The target is Metallo-beta-lactamase domain-containing protein 1, from Hymenoptera.

Target sequence: MLDVVVLFNGYSKRLSHNRTDANCTCTLIKGPKTIIVDTMTAWDRERLVEALERHNVQPRNIDYVVCTHGHADHIGNNNLFLNAEHIVGYGVHQGTIFYEKQLQDEDYQLCNGVSITATPGHTYEDVTVLVEAGTGRESVKYAITGDLFEKEEDVADPSLWKEVGTFALRKIQTSSRLRIMKYADYIIPGHGPMFRTNDALIRLLENQTDGE

Starting minibinder sequence: GRALREFLRKYRRYISPRLRRVIIEEYRKLRSPLDRYRFVKRLRIDMWLVINYGLSEENMIILIREPQ

All structures and outcomes described here are a model's predictions, plausible but untested by experiment.

The first variant, L55A/L63K, replaces two binder leucines: L55 rests against target I172, and L63 against target Y124 and A168. Following these mutations, predicted binding is greatly reduced, so the starting design remains the incumbent. The model cannot place the variant reliably. Shortening one leucine and charging the other probably removes needed hydrophobic packing.

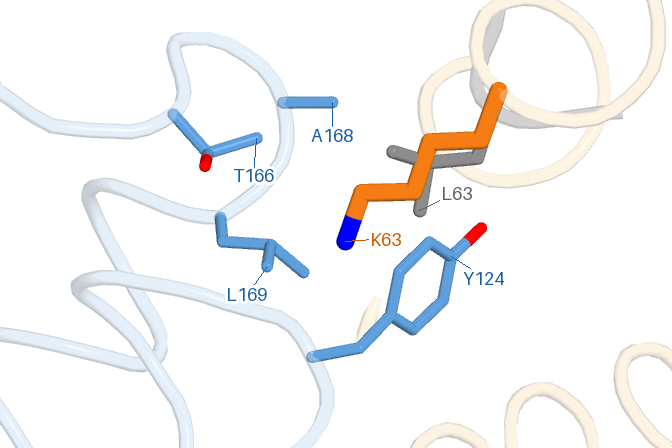
L63K overlaid on the earlier pose near target Y124, A168 and L169, with the old side chain gray, the new one orange and target residues blue. The close-ups each come from a single predicted structure, whose polar contacts are dashed; the discussion ignores those that don't recur across predictions.

W48Q/Q68Y changes a tryptophan that touches target Y90, Q104, A118 and P120, and a terminal glutamine with no lasting contact. Relative to the incumbent, it probably binds far worse. No dependable pose emerges, perhaps because glutamine cannot cover the surface the broad ring did.

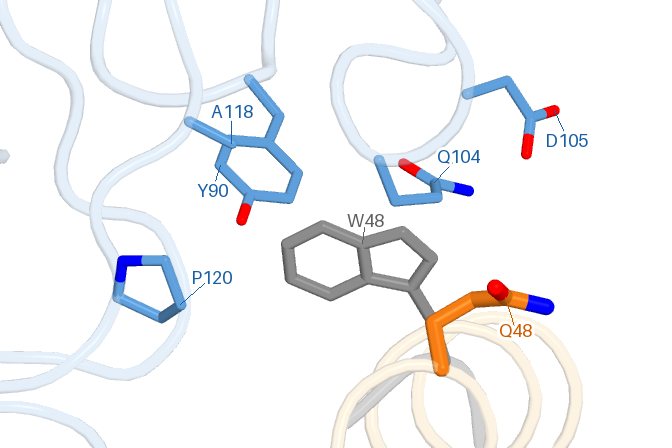
W48Q beside target Y90, Q104, D105, A118 and P120.

N59M/L63M alters two helix 4 residues that meet target A168, with L63 also reaching target Y124. The pair seems to hurt predicted binding badly. The binder's placement becomes uncertain; long, flexible methionines may fit poorly against the small alanine.

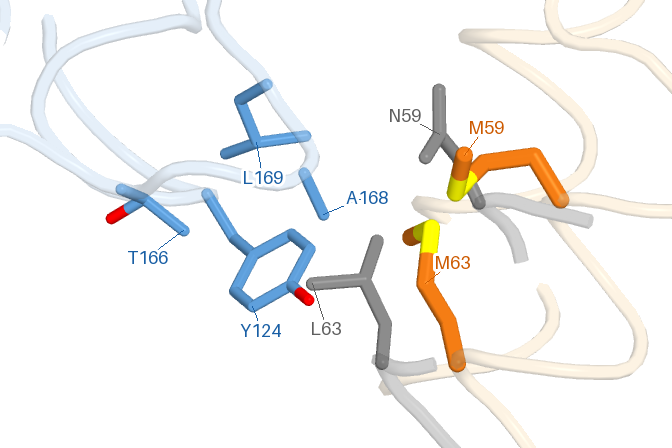
N59M/L63M near target Y124, T166, A168 and L169.

L49V/L55A shortens two leucines that share target I172, with L49 also contacting target P120 and Y124. Afterward, modelled binding is sharply reduced. No convincing complex forms, suggesting that this nonpolar patch needs the reach of one or both leucines.

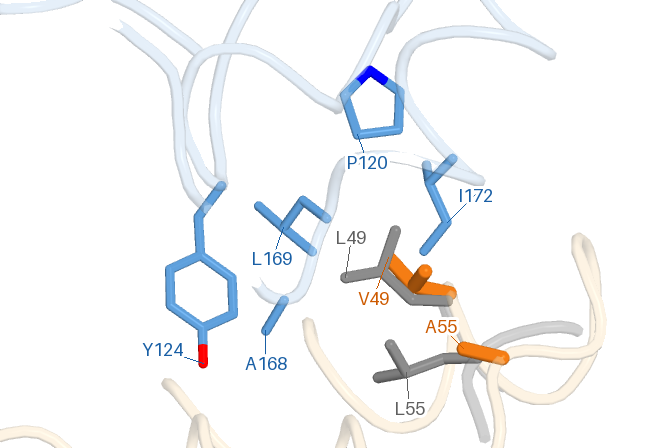
L49V/L55A overlaid on the earlier pose near target P120, Y124 and I172.

L30A/I62R changes a loop leucine with no regular partner and an isoleucine lying against target A168. It is predicted to bind like the incumbent and is not kept. R62 leans on target F167, while binder W48 loses target Y90. Position 62 may be exposed enough to accommodate a charge.

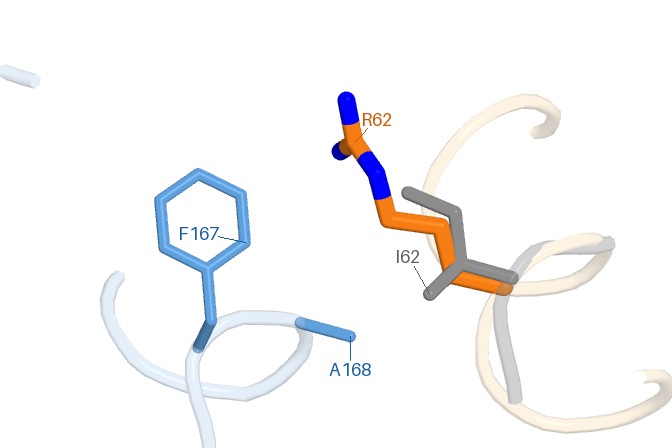
I62R beside target F167 and A168.

D46F/W48R replaces an aspartate hydrogen-bonded to target Y124, along with the tryptophan, whose contacts include a hydrogen bond to the target Q104 backbone. The pair seems to help predicted binding greatly and becomes the incumbent. F46 lies against target Y124, while R48 touches target Q104 and forms a salt bridge with D105. Target Y124 also loses binder L63 and gains a hydrogen bond to binder Q68. Aromatic packing and charge pairing could both contribute, but their shares cannot be separated.

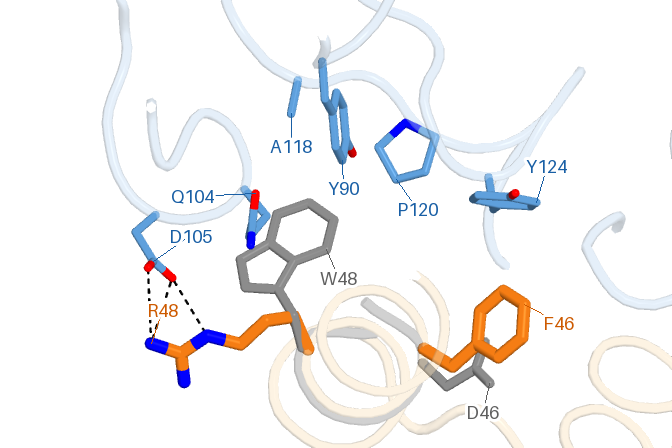
D46F/W48R among target Y90, Q104, D105, P120 and Y124.

I62E/E66Y changes the isoleucine on target A168 and a glutamate that grazes target T166. Following these mutations, predicted binding is essentially unaltered, and the incumbent stays. E62 still meets A168 and Y66 finds no stable partner. Binder I45 gains a backbone hydrogen bond to target Q104 as binder Q68 loses its own bond, so small effects may cancel.

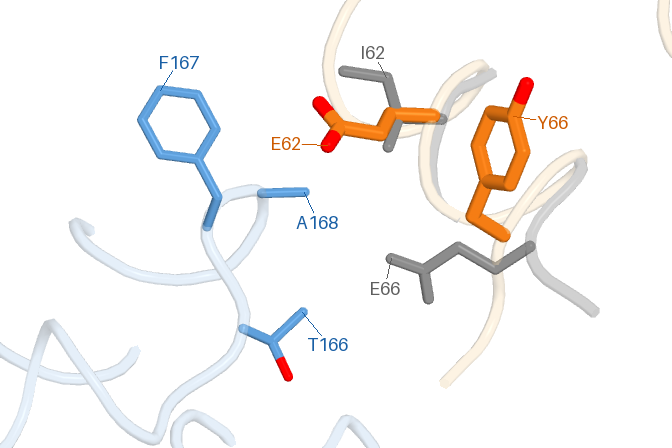
I62E/E66Y near target T166, F167 and A168.

F46Q/L49Y replaces the phenylalanine on target Y124 and the leucine on target P120 and I172. Relative to the incumbent, it is expected to bind far worse. Q46 only brushes Y124, although Y49 keeps the leucine's partners and adds hydrogen bonds to target Y90 and the Y124 backbone. Lost aromatic packing or crowding by tyrosine may outweigh those bonds.

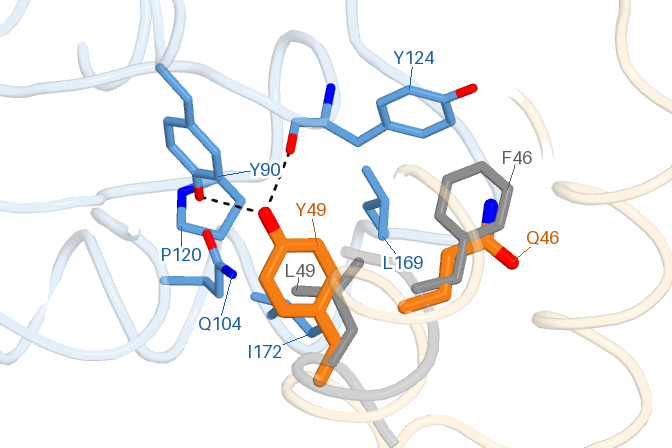
F46Q/L49Y among target Y90, P120, Y124 and I172.

L55V/Q68L changes the leucine against target I172 and the glutamine bonded to target Y124. This seems to hurt modelled binding severely. V55 still touches I172, while L68 disengages. Since the Q68 bond disappeared earlier without evident cost, valine's shorter, branched shape is the likelier cause, though it is not tested alone.

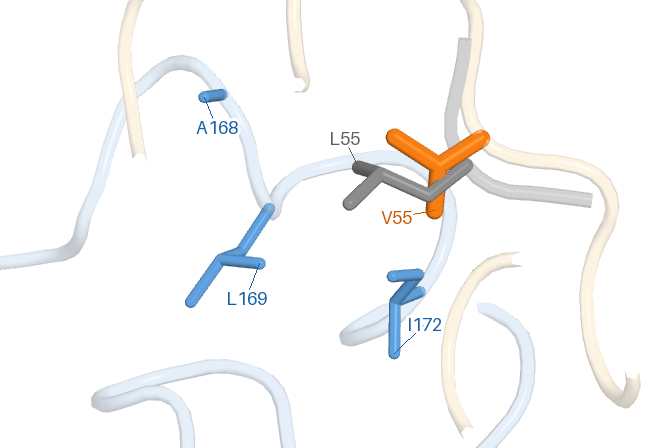
L55V beside target A168, L169 and I172.

K41Q/E66L replaces a lysine salt-bridged to target E100 and the glutamate skimming target T166. With these mutations, predicted binding is reduced. Q41 scarcely reaches E100 and L66 holds no contact, making the missing charge pair a plausible explanation.

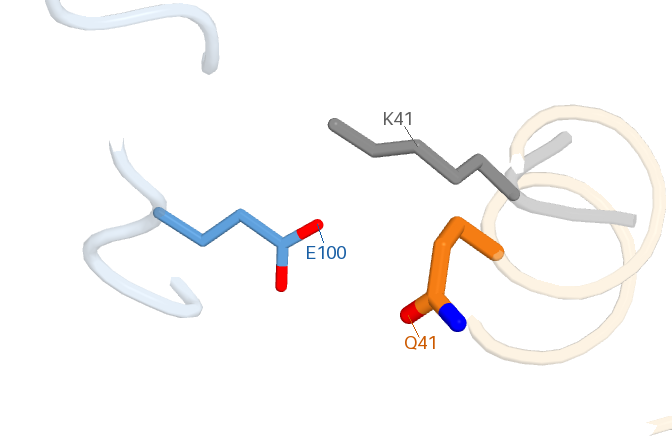
K41Q beside target E100.

Y37R/I45S changes a tyrosine hydrogen-bonded to target E100 and an isoleucine touching target Y90 and Y124. Compared with the incumbent, it is predicted to bind worse. R37 has no steady partner; S45 keeps Y124 and bonds to target E125 but loses Y90. Binder Y53 and Q68 also lose contacts. The new hydrogen bond apparently cannot repay these losses.

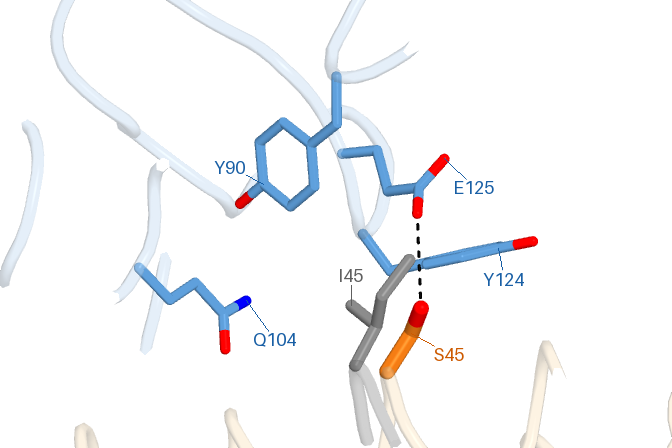
I45S among target Y90, Q104, Y124 and E125.

N52S/I62V trims an asparagine just touching target Q104 and the isoleucine on target A168. The pair seems not to matter for predicted binding and is set aside. S52 loses contact, V62 retains A168, and binder N59 gains a hydrogen bond to that alanine's backbone. Position 62 again looks permissive.

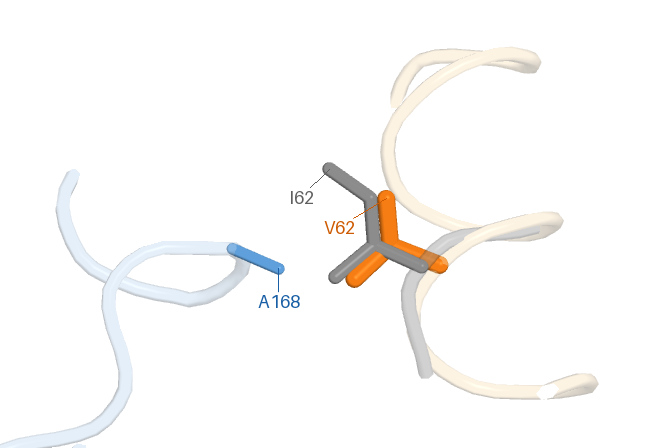
I62V beside target A168.

R42P/E66D alters a helix 3 arginine resting on target Y124 and the glutamate near target T166. Following this change, computed binding is reduced. P42 still meets Y124, D66 has no regular partner, and binder I62 gains target F167, while binder Y53 and Q68 lose contacts. Proline lacks a backbone amide hydrogen and may distort the helix.

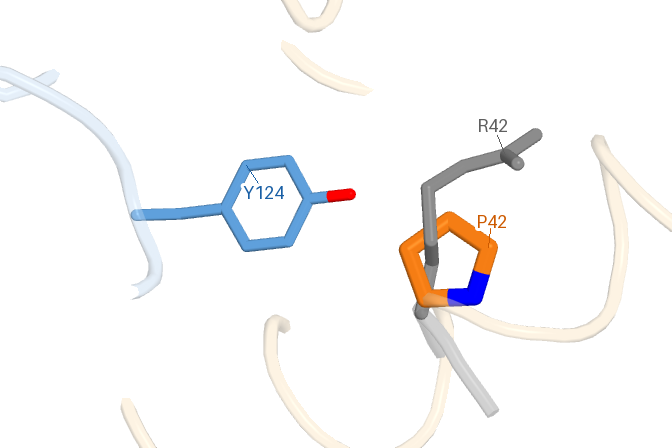
R42P beside target Y124.

Y53R/E66L replaces the tyrosine seated on target P120, I172 and S175, plus the glutamate grazing target T166. Relative to the incumbent, it is expected to bind far worse. The model finds no trustworthy pose. E66L also appeared in a variant that kept its pose, so suspicion falls on putting a charge against this largely nonpolar patch.

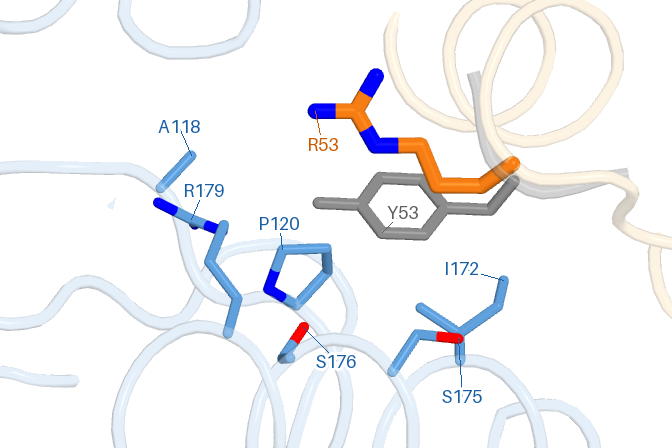
Y53R overlaid on the earlier pose near target P120, I172, S175 and R179.

L49N/L55S makes polar both leucines on target I172, including L49's contact with target P120. This seems to hurt predicted binding greatly. The binder has no reliable placement, probably because asparagine and serine give up water poorly against a hydrophobic surface.

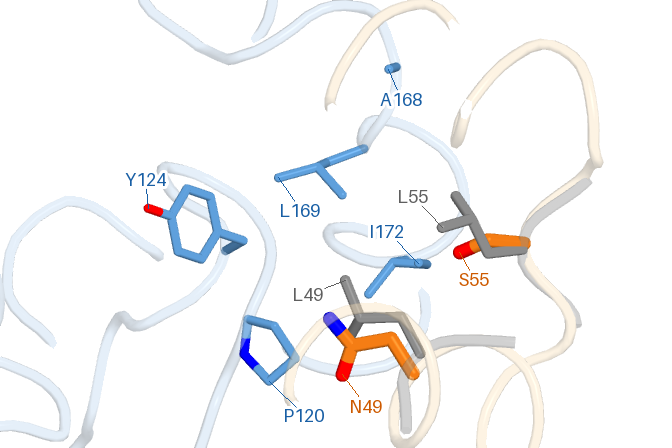
L49N/L55S overlaid on the earlier pose near target P120, L169 and I172.

I45K/R48N changes the isoleucine on target Y90 and Y124 and the arginine paired with target D105. After these mutations, modelled binding is reduced. K45 forms a salt bridge with target E125 but leaves Y90, and N48 keeps only target Q104. Binder R42, Y53 and Q68 lose contacts, while I62 gains target F167. One new salt bridge evidently may not replace another plus its surrounding packing.

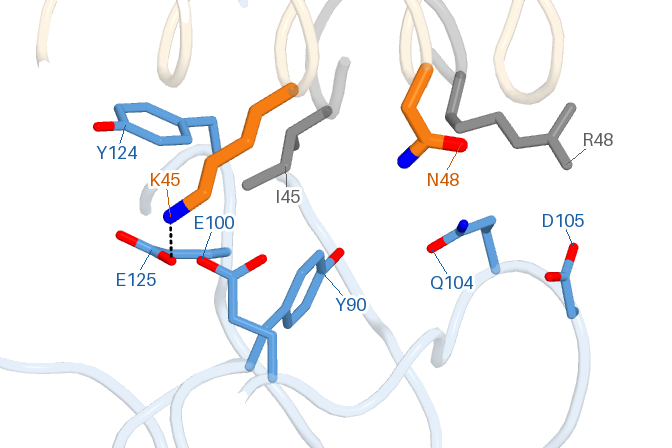
I45K/R48N among target Y90, Q104, D105, Y124 and E125.

R42M/N59I replaces the arginine against target Y124 and the asparagine against target A168. Against the incumbent, it is predicted to bind far worse. M42 retains Y124, but I59 hardly meets A168, and binder I62 and L63 lose target A168 and L169, respectively. A bulkier residue at 59 may push helix 4 away, which would also fit N59M/L63M.

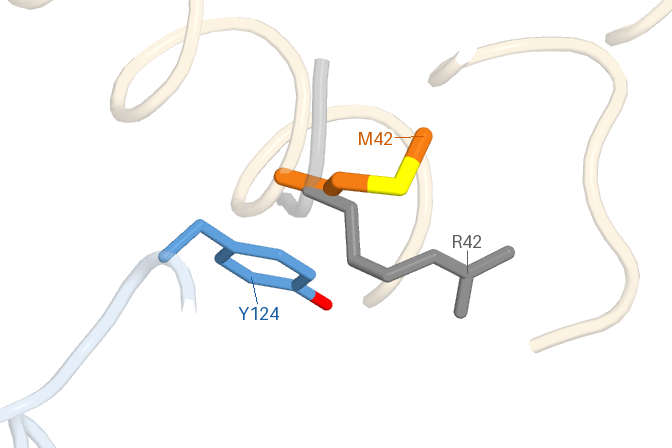
R42M beside target Y124.

L30A/K41R changes the loop leucine with no regular partner and the lysine paired with target E100. The pair seems to help predicted binding and becomes the incumbent. A30 remains unengaged and binder Q68 loses its hydrogen bond, but R41 forms salt bridges with both target E100 and E125. Arginine's broad charged group is the likely reason, although a contribution from L30A cannot be excluded.

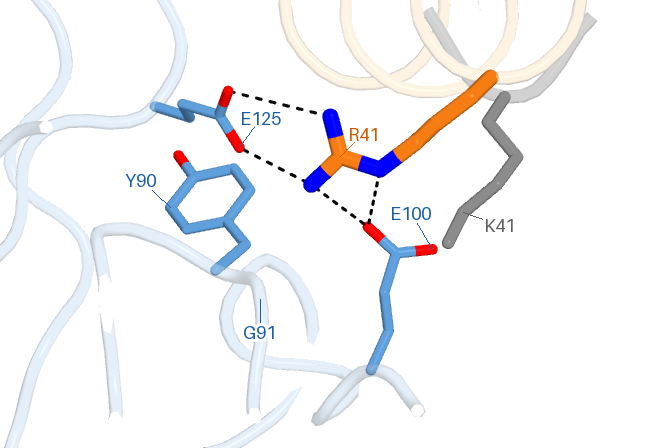
K41R among target Y90, G91, E100 and E125.

The best design overall carries L30A/K41R/D46F/W48R and is predicted to bind far better than the start, with a confidently modelled interface.

Final sequence: GRALREFLRKYRRYISPRLRRVIIEEYRKARSPLDRYRFVRRLRIFMRLVINYGLSEENMIILIREPQ

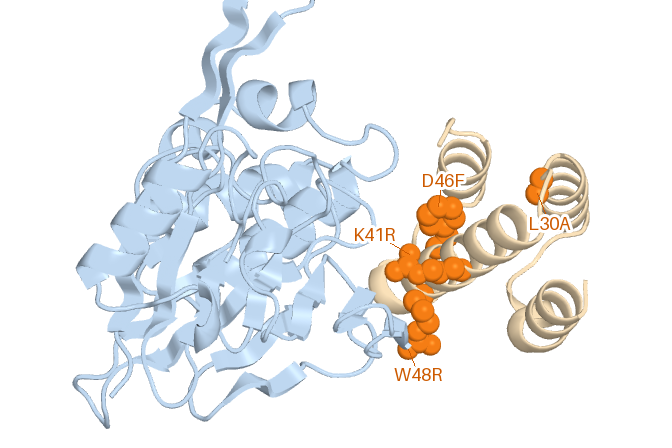
The final complex, with the target pale blue, the binder pale orange and side chains that differ from the start as orange spheres.

The predictions favor a binder whose helix 3 combines hydrophobic packing with well-placed positive charges. They prefer leucines at binder positions 49 and 55 and tyrosine at 53 over the target's P120 and I172 patch, isoleucine at 45 across target Y90 and Y124, and R42 and F46 against Y124. Arginine at 41 suits target E100 and E125, and arginine at 48 suits target D105. On helix 4, they favor keeping N59 and L63 against target A168, while position 62 accepts varied side chains.

Because mutations come in pairs, each preference is an inference. Taken together, the predictions argue against small or polar residues at binder positions 45, 49 and 55, a charge at 53, added bulk at 59, proline within helix 3, and neutralizing 41 or 48. They also discourage trading established hydrophobic packing for extra polar contacts.